The target is bacterial ribosome-binding factor A: MCESTALLHYMQAAGSMMRQFKRSQRLGGQILRDISLLLERDLADVAPGMLTFTHVKLTNDLQHAKIYYSFLGTQENRRLVEEYLAREKWRIRSRIGKQLRVRNIPEIEFKFDPSIEEGLRIEQLLNEINSENTQE

The starting binder is a nanobody, numbered sequentially along its chain: QVQLQESGGGLVQPGGSLRLSCAASGFTFSDFSMSWVRQAPGEGREWVSSIRWDDGKTYYADSVKGRFTIARDNVKNTLYLLMDSLKSDDTAVYYCARKAIGVPLYSWGQGTQVTVSS

A model of the two together, with the target as the first chain:
């Protein structure tokens, strides 16, 4: 008859962690889309190459975002992109914050992702895109 | 599933011209920026050119600027690369690549061989 209070607390804690995980995933995905749209033109003019923002890791407390990017081009042009991202970090954060309309804009950090091939976070995102964009 | 199929390669003399095509299917072509990438024997992949999905702005590697022209036909779902003034350094397998907006998805075709040789 008496179910353990520990089981109820476990179920409530698991639900709260899943809700925080889902929120950080949604916001991370929104950051990825927004930064890709807002900066694609700016970065194309910084250095020739194929620059892609690949994924965002946002902490569950929503305070820190690692924004990953890949680059196919010369090492010198990659360095120019890295310098631009570092120099413009505060301006980029401000622009992202306006799009997100959140009270606390996460701190951002740019991280190089050496994979430009299908091995990025592709399996998860590809499955989501294929199931929504095609009847395949 | 995403499919990209390159064609139009061949053997050409220096100074010659070629037109590469990339037929795309399995996705809404007009929603994606597209790129050409090449790989010469013994080298890594080299970005050649890109064209944006939204405003059609084009970008070129310094090695091909002024000689190559990227274009897209969103009705035919086809990407093109017009190559003029070809040099031996342009010998490579050429791939078209799809770049997702907000989702970093690259798909490549099988490639088409371009050989510039006298």
């Amino acid at each position: 008859m008496c179910e353990s209070t520990a089981l109820l607390h476990y179920m409530q804690a698991a639900g709260s962690m899943m809700r925080q995980f889902k929120r950080s995933q949604r916001l991370g995905g929104q950051i990825l889309r927004d930064i890709s749209l807002l900066l694609e033109r700016d970065l194309a003019d910084v250095a020739p190459g194929m620059l892609t923002f690949t994924h965002v890791k946002l902490t569950n407390d929503l305070q820190h975002a690692k924004i990953y990017y890949s680059f196919l081009g010369t090492q010198e042009n990659r360095r120019l992109v890295e310098e631009y991202l570092a120099r413009e970090k505060w301006r980029i954060r401000s622009r992202i914050g306006k799009q997100l309309r959140v009270r606390n804009i996460p701190e951002i950090e740019f991280k190089f992702d050496p994979s430009i091939e299908e091995g990025l976070r592709i399996e998860q995102l590809l499955n989501e895109i294929n199931s929504e964009n095609t009847q395949e | 599933q995403v499919q990209l199929q390159e064609s139009g390669g061949g053997l050409v003399q220096p100074g010659g011209s070629l037109r590469l095509s990339c037929a795309a299917s399995g996705f809404t072509f007009s929603d994606f920026s597209m790129s050409w990438v090449r790989q010469a024997p013994g080298e890594g992949r080299e970005w050649v050119s890109s064209i944006r999905w939204d405003d059609g702005k084009t970008y070129y590697a310094d090695s091909v600027k002024g000689r190559f022209t990227i274009a897209r036909d969103n009705v035919k779902n086809t990407l093109y690369l017009l190559m003029d003034s070809l040099k031996s350094d342009d010998t490579a397998v050429y791939y078209c690549a799809r770049k997702a907006i907000g989702v970093p998805l690259y798909s490549w075709g099988q490639g088409t061989q371009v050989t510039v040789s006298s």

Every structure and outcome here is a computed prediction, plausible but untested by experiment.

## Position 55

Could swapping the binder's aspartate 55 to arginine cost it some grip? Yes, the predicted grip loosens. The swap reverses a charge in CDR2, the second binding loop, but neither version docks convincingly, so no contact explains the loss. The starting design remains the incumbent, our best so far.

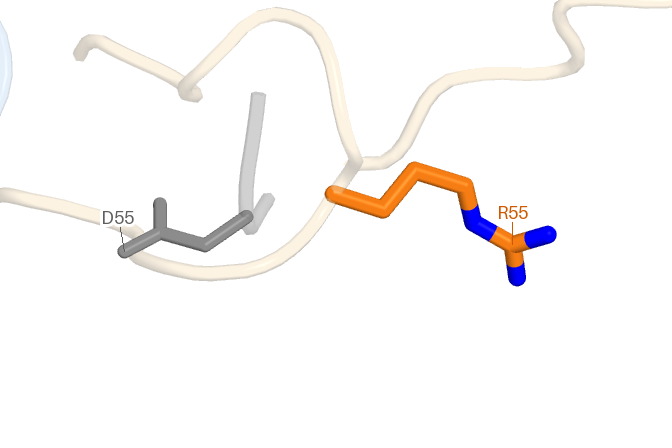
Aspartate 55 to arginine, old side chain gray and new orange, with no target residue (blue in other close-ups) near enough to draw. Each close-up shows one of several predicted models, with close polar atoms joined by dashes; the text goes by what most predictions agree on, which may be fewer bonds.

## Positions 99 and 105

Do lysine 99 to glutamate and leucine 105 to aspartate make the nanobody bind better? No, it is predicted to bind worse. Both swaps make CDR3 more negative, but without a reliable pose we cannot blame either.

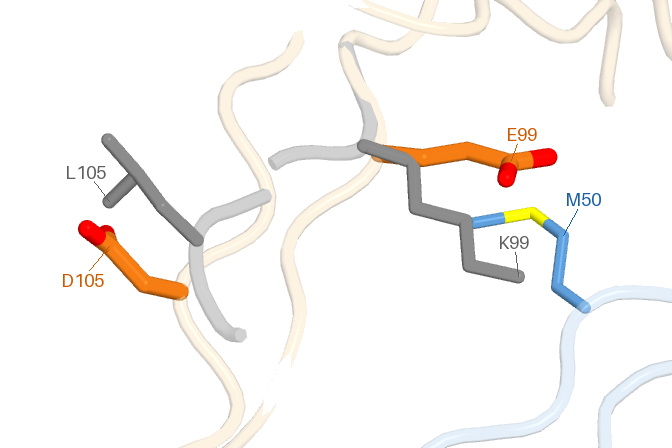
Lysine 99 to glutamate and leucine 105 to aspartate, with target Met50.

## Positions 33, 52 and 100

Suppose we swap serine 33 to tryptophan, arginine 52 to asparagine and alanine 100 to aspartate: what happens to binding? Predicted binding decreases. All three loops change at once and the placement stays uncertain, leaving the cause open.

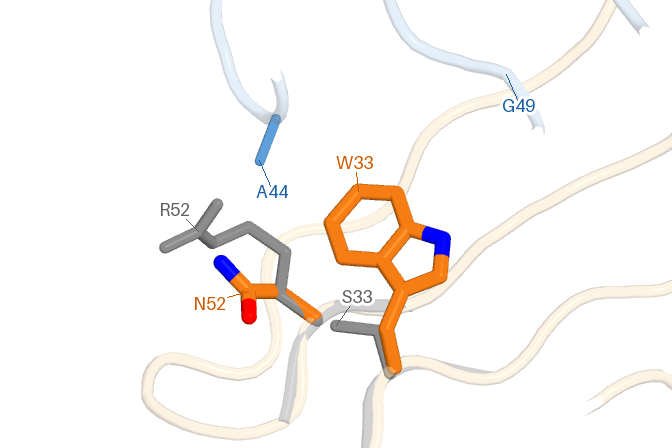
Arginine 52 to asparagine and serine 33 to tryptophan, with target Ala44 and Gly49.

## Aspartate at 59

Would tyrosine 59 to aspartate make this binder worse or better? Worse, the model says. A short acid replaces an aromatic ring in CDR2, though we have no trustworthy contacts to compare.

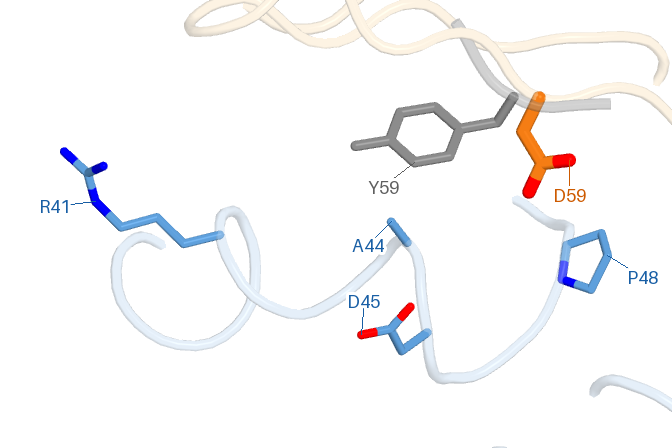
Tyrosine 59 to aspartate, with target Arg41, Ala44, Asp45 and Pro48.

## Lysine at 59

Does tyrosine 59 to lysine sacrifice binding strength? Yes, predicted strength falls. The pose is still unresolved, but since both charges fare worse, we might infer that the ring itself matters.

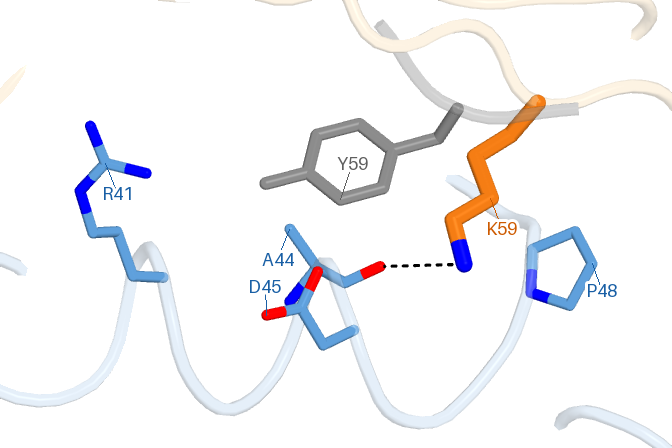
Tyrosine 59 to lysine, with target Arg41, Ala44, Asp45 and Pro48.

## Alanine at 104

Could proline 104 to alanine loosen the binder's grip? No, the modelled grip stays about as before. CDR3 loses a backbone constraint, but neither version has a dependable pose to interpret. We keep the starting design.

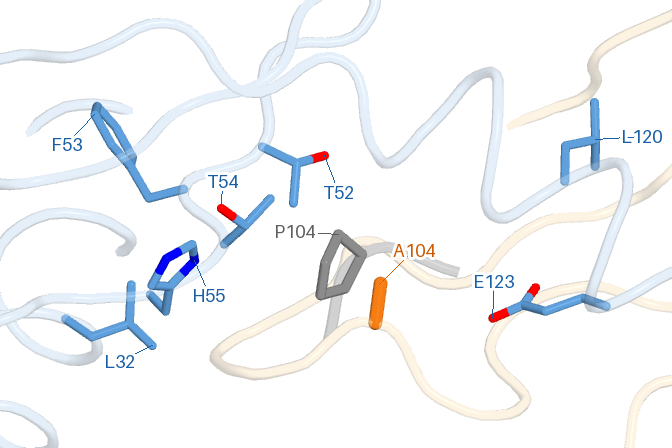
Proline 104 to alanine, with target residues including Leu32, Thr52 and Thr54.

## Positions 30, 54 and 102

Do serine 30 to proline, aspartate 54 to serine and glycine 102 to tyrosine improve binding? No, this mutant is expected to bind worse. With no settled interface, we cannot say why, and the incumbent stands.

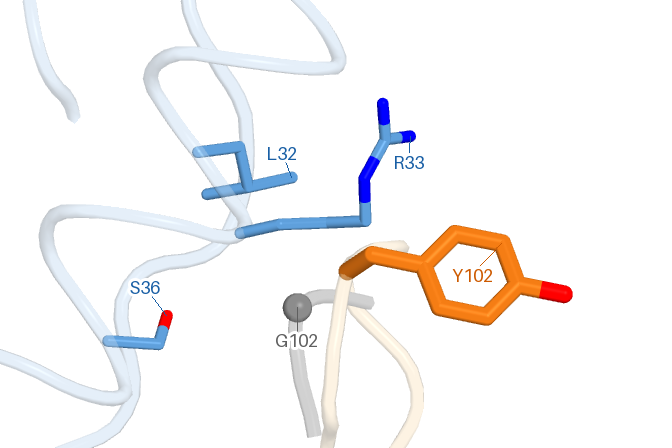
Glycine 102 to tyrosine, with target Leu32, Arg33 and Ser36.

## Positions 34 and 102

What happens if we combine methionine 34 to serine with glycine 102 to tyrosine? Predicted binding increases, and a credible pose emerges. The binder's Ser34 makes no consistent target contact, while its Tyr102 just grazes Arg33 and Leu37 on a target helix.

Such light contact hardly explains the gain. Position 34 usually faces a nanobody's core, so the loops may have shifted, but neither swap can claim the credit alone. Both carry forward in the new incumbent.

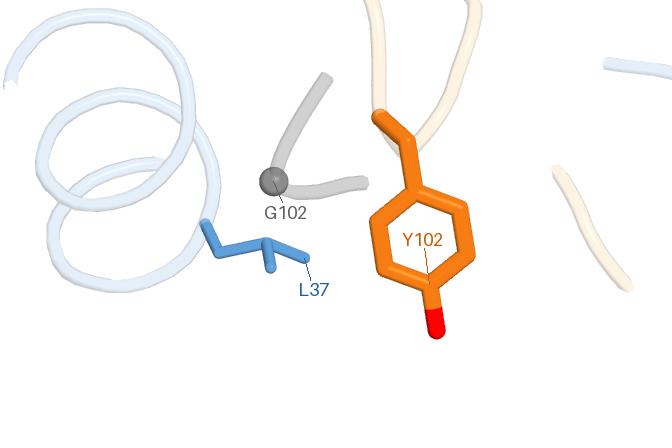
Glycine 102 to tyrosine, with target Leu37.

## Positions 35 and 52

Would serine 35 to glycine with arginine 52 to lysine make binding worse or better? Far worse, by prediction. In the incumbent, Ser35 rests against target Met50, and Arg52 forms a salt bridge with target Asp45 while lying near the target's like-charged Arg41. The mutant has no clear pose. Glycine removes a packing side chain, and lysine keeps the positive charge with a different reach; either could contribute. We keep neither.

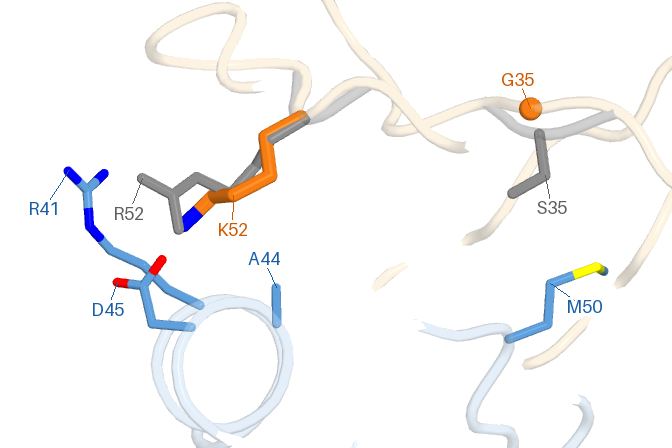
Serine 35 to glycine and arginine 52 to lysine, with target Arg41, Ala44, Asp45 and Met50.

## Positions 33, 54 and 105

Do serine 33 to tryptophan, aspartate 54 to serine and leucine 105 to glutamine sacrifice strength? No, computed strength improves. Binder position 33 trades a hydrogen bond to target Glu40 for packing against Ala44. Position 54 holds target Arg41 by a hydrogen bond instead of a salt bridge, and position 105 leaves target Leu126 to brush Leu32 and Thr54.

Elsewhere, binder Lys99 gains a salt bridge with target Glu40, and binder Trp108 settles against target Ile116. The benefit may come from this broader reseating. All three swaps enter the incumbent, although two appeared earlier in losing combinations, so context seems to matter.

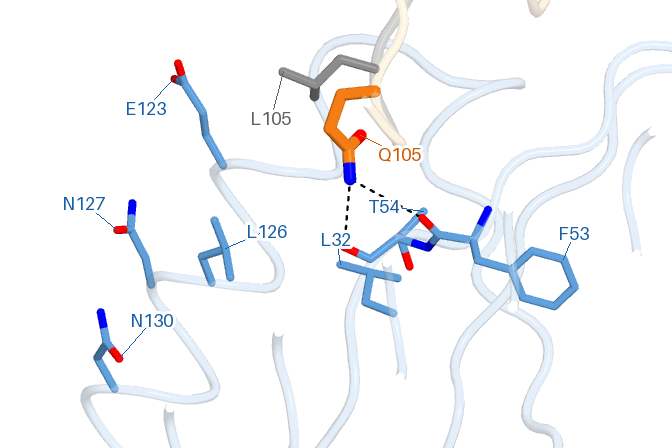
Leucine 105 to glutamine, with target residues including Leu32, Thr54 and Leu126.

## Asparagine at 52

Could arginine 52 to asparagine, on its own, cost some grip? No, the predicted grip tightens greatly. Both side chains lie against target Arg41, but neutral asparagine does so without bringing two positive charges together, which probably explains the gain. Binder Trp33 now also meets Arg41 and hydrogen-bonds to target Glu40, while binder Tyr95 reaches target Leu120.

In exchange, the binder's Val37, Tyr59 and Tyr106 let go of target Met50, Pro48 and Thr52, respectively. This swap was part of a losing trio on the starting design, so its benefit may depend on its neighbours. This mutant becomes the incumbent.

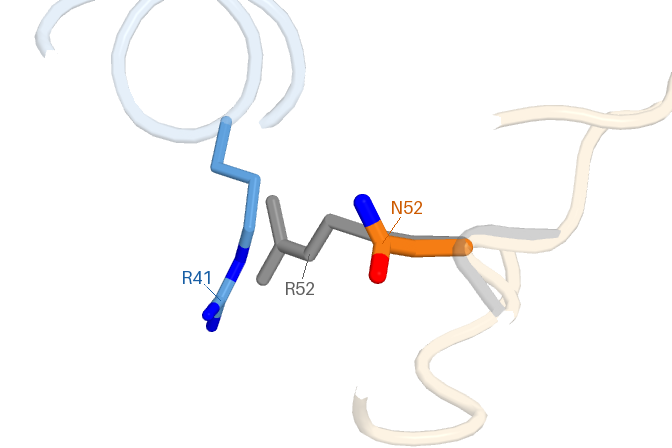
Arginine 52 to asparagine, with target Arg41.

## Position 97

Does alanine 97 to isoleucine make the nanobody bind better? No, predicted binding is far worse. The binder's alanine only skims target Met50, and with isoleucine the model cannot place the binder reliably. There is probably no room for a larger, branched side chain, and alanine stays.

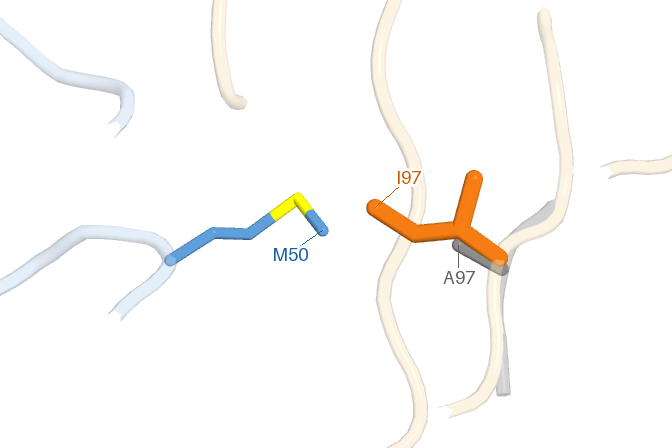
Alanine 97 to isoleucine, with target Met50.

## Asparagine at 59

Suppose we swap tyrosine 59 to asparagine: what happens? Predicted binding decreases sharply. The binder's tyrosine lies against target Ala44 and Asp45 and hydrogen-bonds to the latter, whereas asparagine, presumably too short, makes no lasting contact.

Binder Trp33 also loses its hydrogen bond to target Glu40, and binder Asn52 and Tyr102 come off target Arg41 and Leu37. Renewed contact between binder Tyr106 and target Thr52 does not compensate, so the incumbent holds.

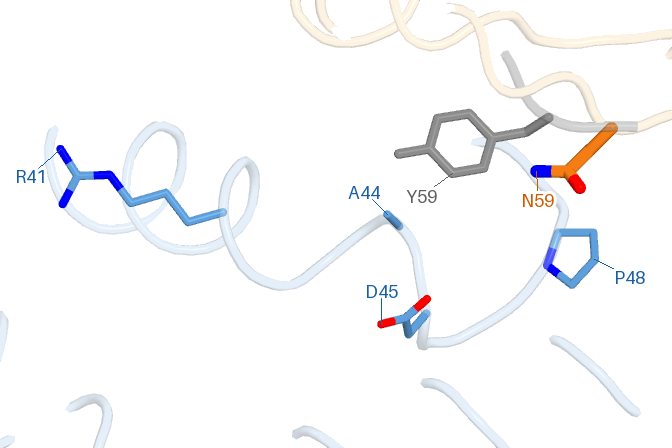
Tyrosine 59 to asparagine, with target Arg41, Ala44, Asp45 and Pro48.

## Positions 52, 104 and 106

Would asparagine 52 to tyrosine, proline 104 to serine and tyrosine 106 to leucine be worse or better for binding? Much worse, the model predicts. The incumbent's Asn52 touches target Arg41, its Pro104 meets the target strand at Thr52 and Thr54, and its Tyr106 covers target Met50 and Ile116. With all three changed, no convincing pose remains and we cannot single out a culprit. None is kept.

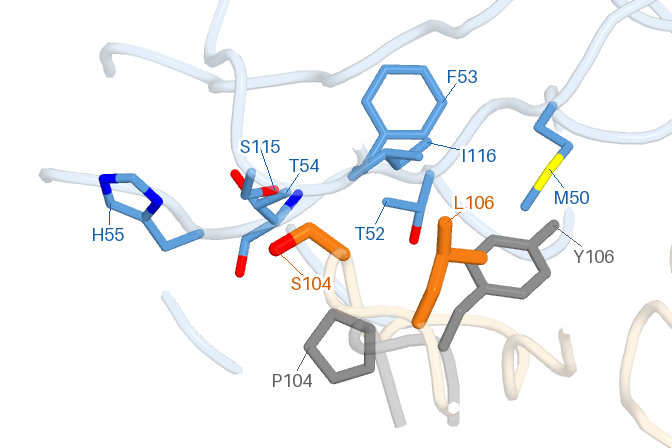
Tyrosine 106 to leucine and proline 104 to serine, with target residues including Met50, Thr52, Thr54 and Ile116.

## Valine at 104

Does proline 104 to valine sacrifice binding strength? Yes, predicted strength drops steeply. Proline nestles against target Thr54 and makes a backbone hydrogen bond to Thr52; valine leans on target Leu32 instead. Binder Asn52 and Tyr106 also lose their packing with target Arg41 and Ile116.

Proline's ring probably shapes CDR3 to meet the target strand. Alanine may have been tolerated earlier because that design had no settled fit to disturb. Proline stays.

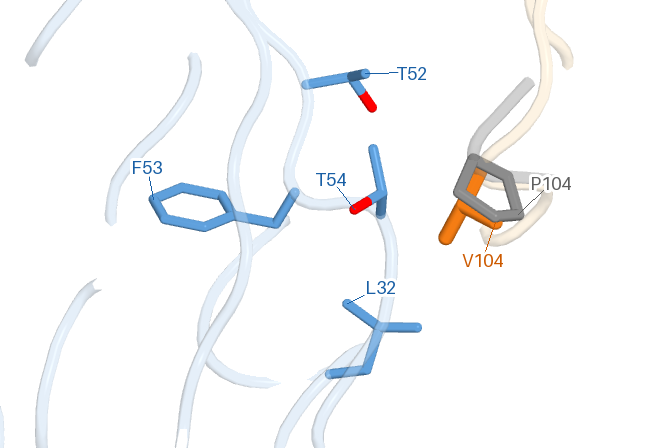
Proline 104 to valine, with target Leu32, Thr52, Phe53 and Thr54.

## What the target wants

The best design carries serine 33 to tryptophan, methionine 34 to serine, arginine 52 to asparagine, aspartate 54 to serine, glycine 102 to tyrosine and leucine 105 to glutamine. It is predicted to bind far better than the start, with moderate confidence in its interface.

Its sequence is: QVQLQESGGGLVQPGGSLRLSCAASGFTFSDFWSSWVRQAPGEGREWVSSINWSDGKTYYADSVKGRFTIARDNVKNTLYLLMDSLKSDDTAVYYCARKAIYVPQYSWGQGTQVTVSS

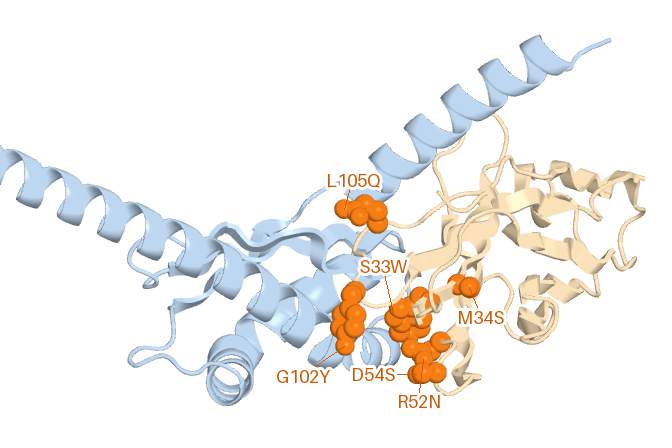
The final complex, target pale blue and binder pale orange, with side chains that differ from the start as orange spheres.

Along the target's charged helix, the predictions favor complementary partners: binder Lys99 for Glu40, Asp55 for Arg41 and Lys57 for Asp45, with a compact, neutral residue at binder position 52. They also favor aromatics that both pack and hydrogen-bond, as the binder's Trp33 and Tyr59 do, while its Ile101 and Tyr102 cover target Leu37.

Over the target's strands and the helix running from Ile116, they favor proline at binder position 104 and broad aromatic packing, much of it from the framework. Binder Trp47, Tyr95, Tyr106 and Trp108 together cover target Met50, Leu72, Ile116 and Leu120, with the binder's small Ser35 and Ala97 beside Met50.

In the binder, the predictions argue against a positive charge at 52, extra bulk at 97, losing the ring at 59, and replacing Pro104 once its loop is seated.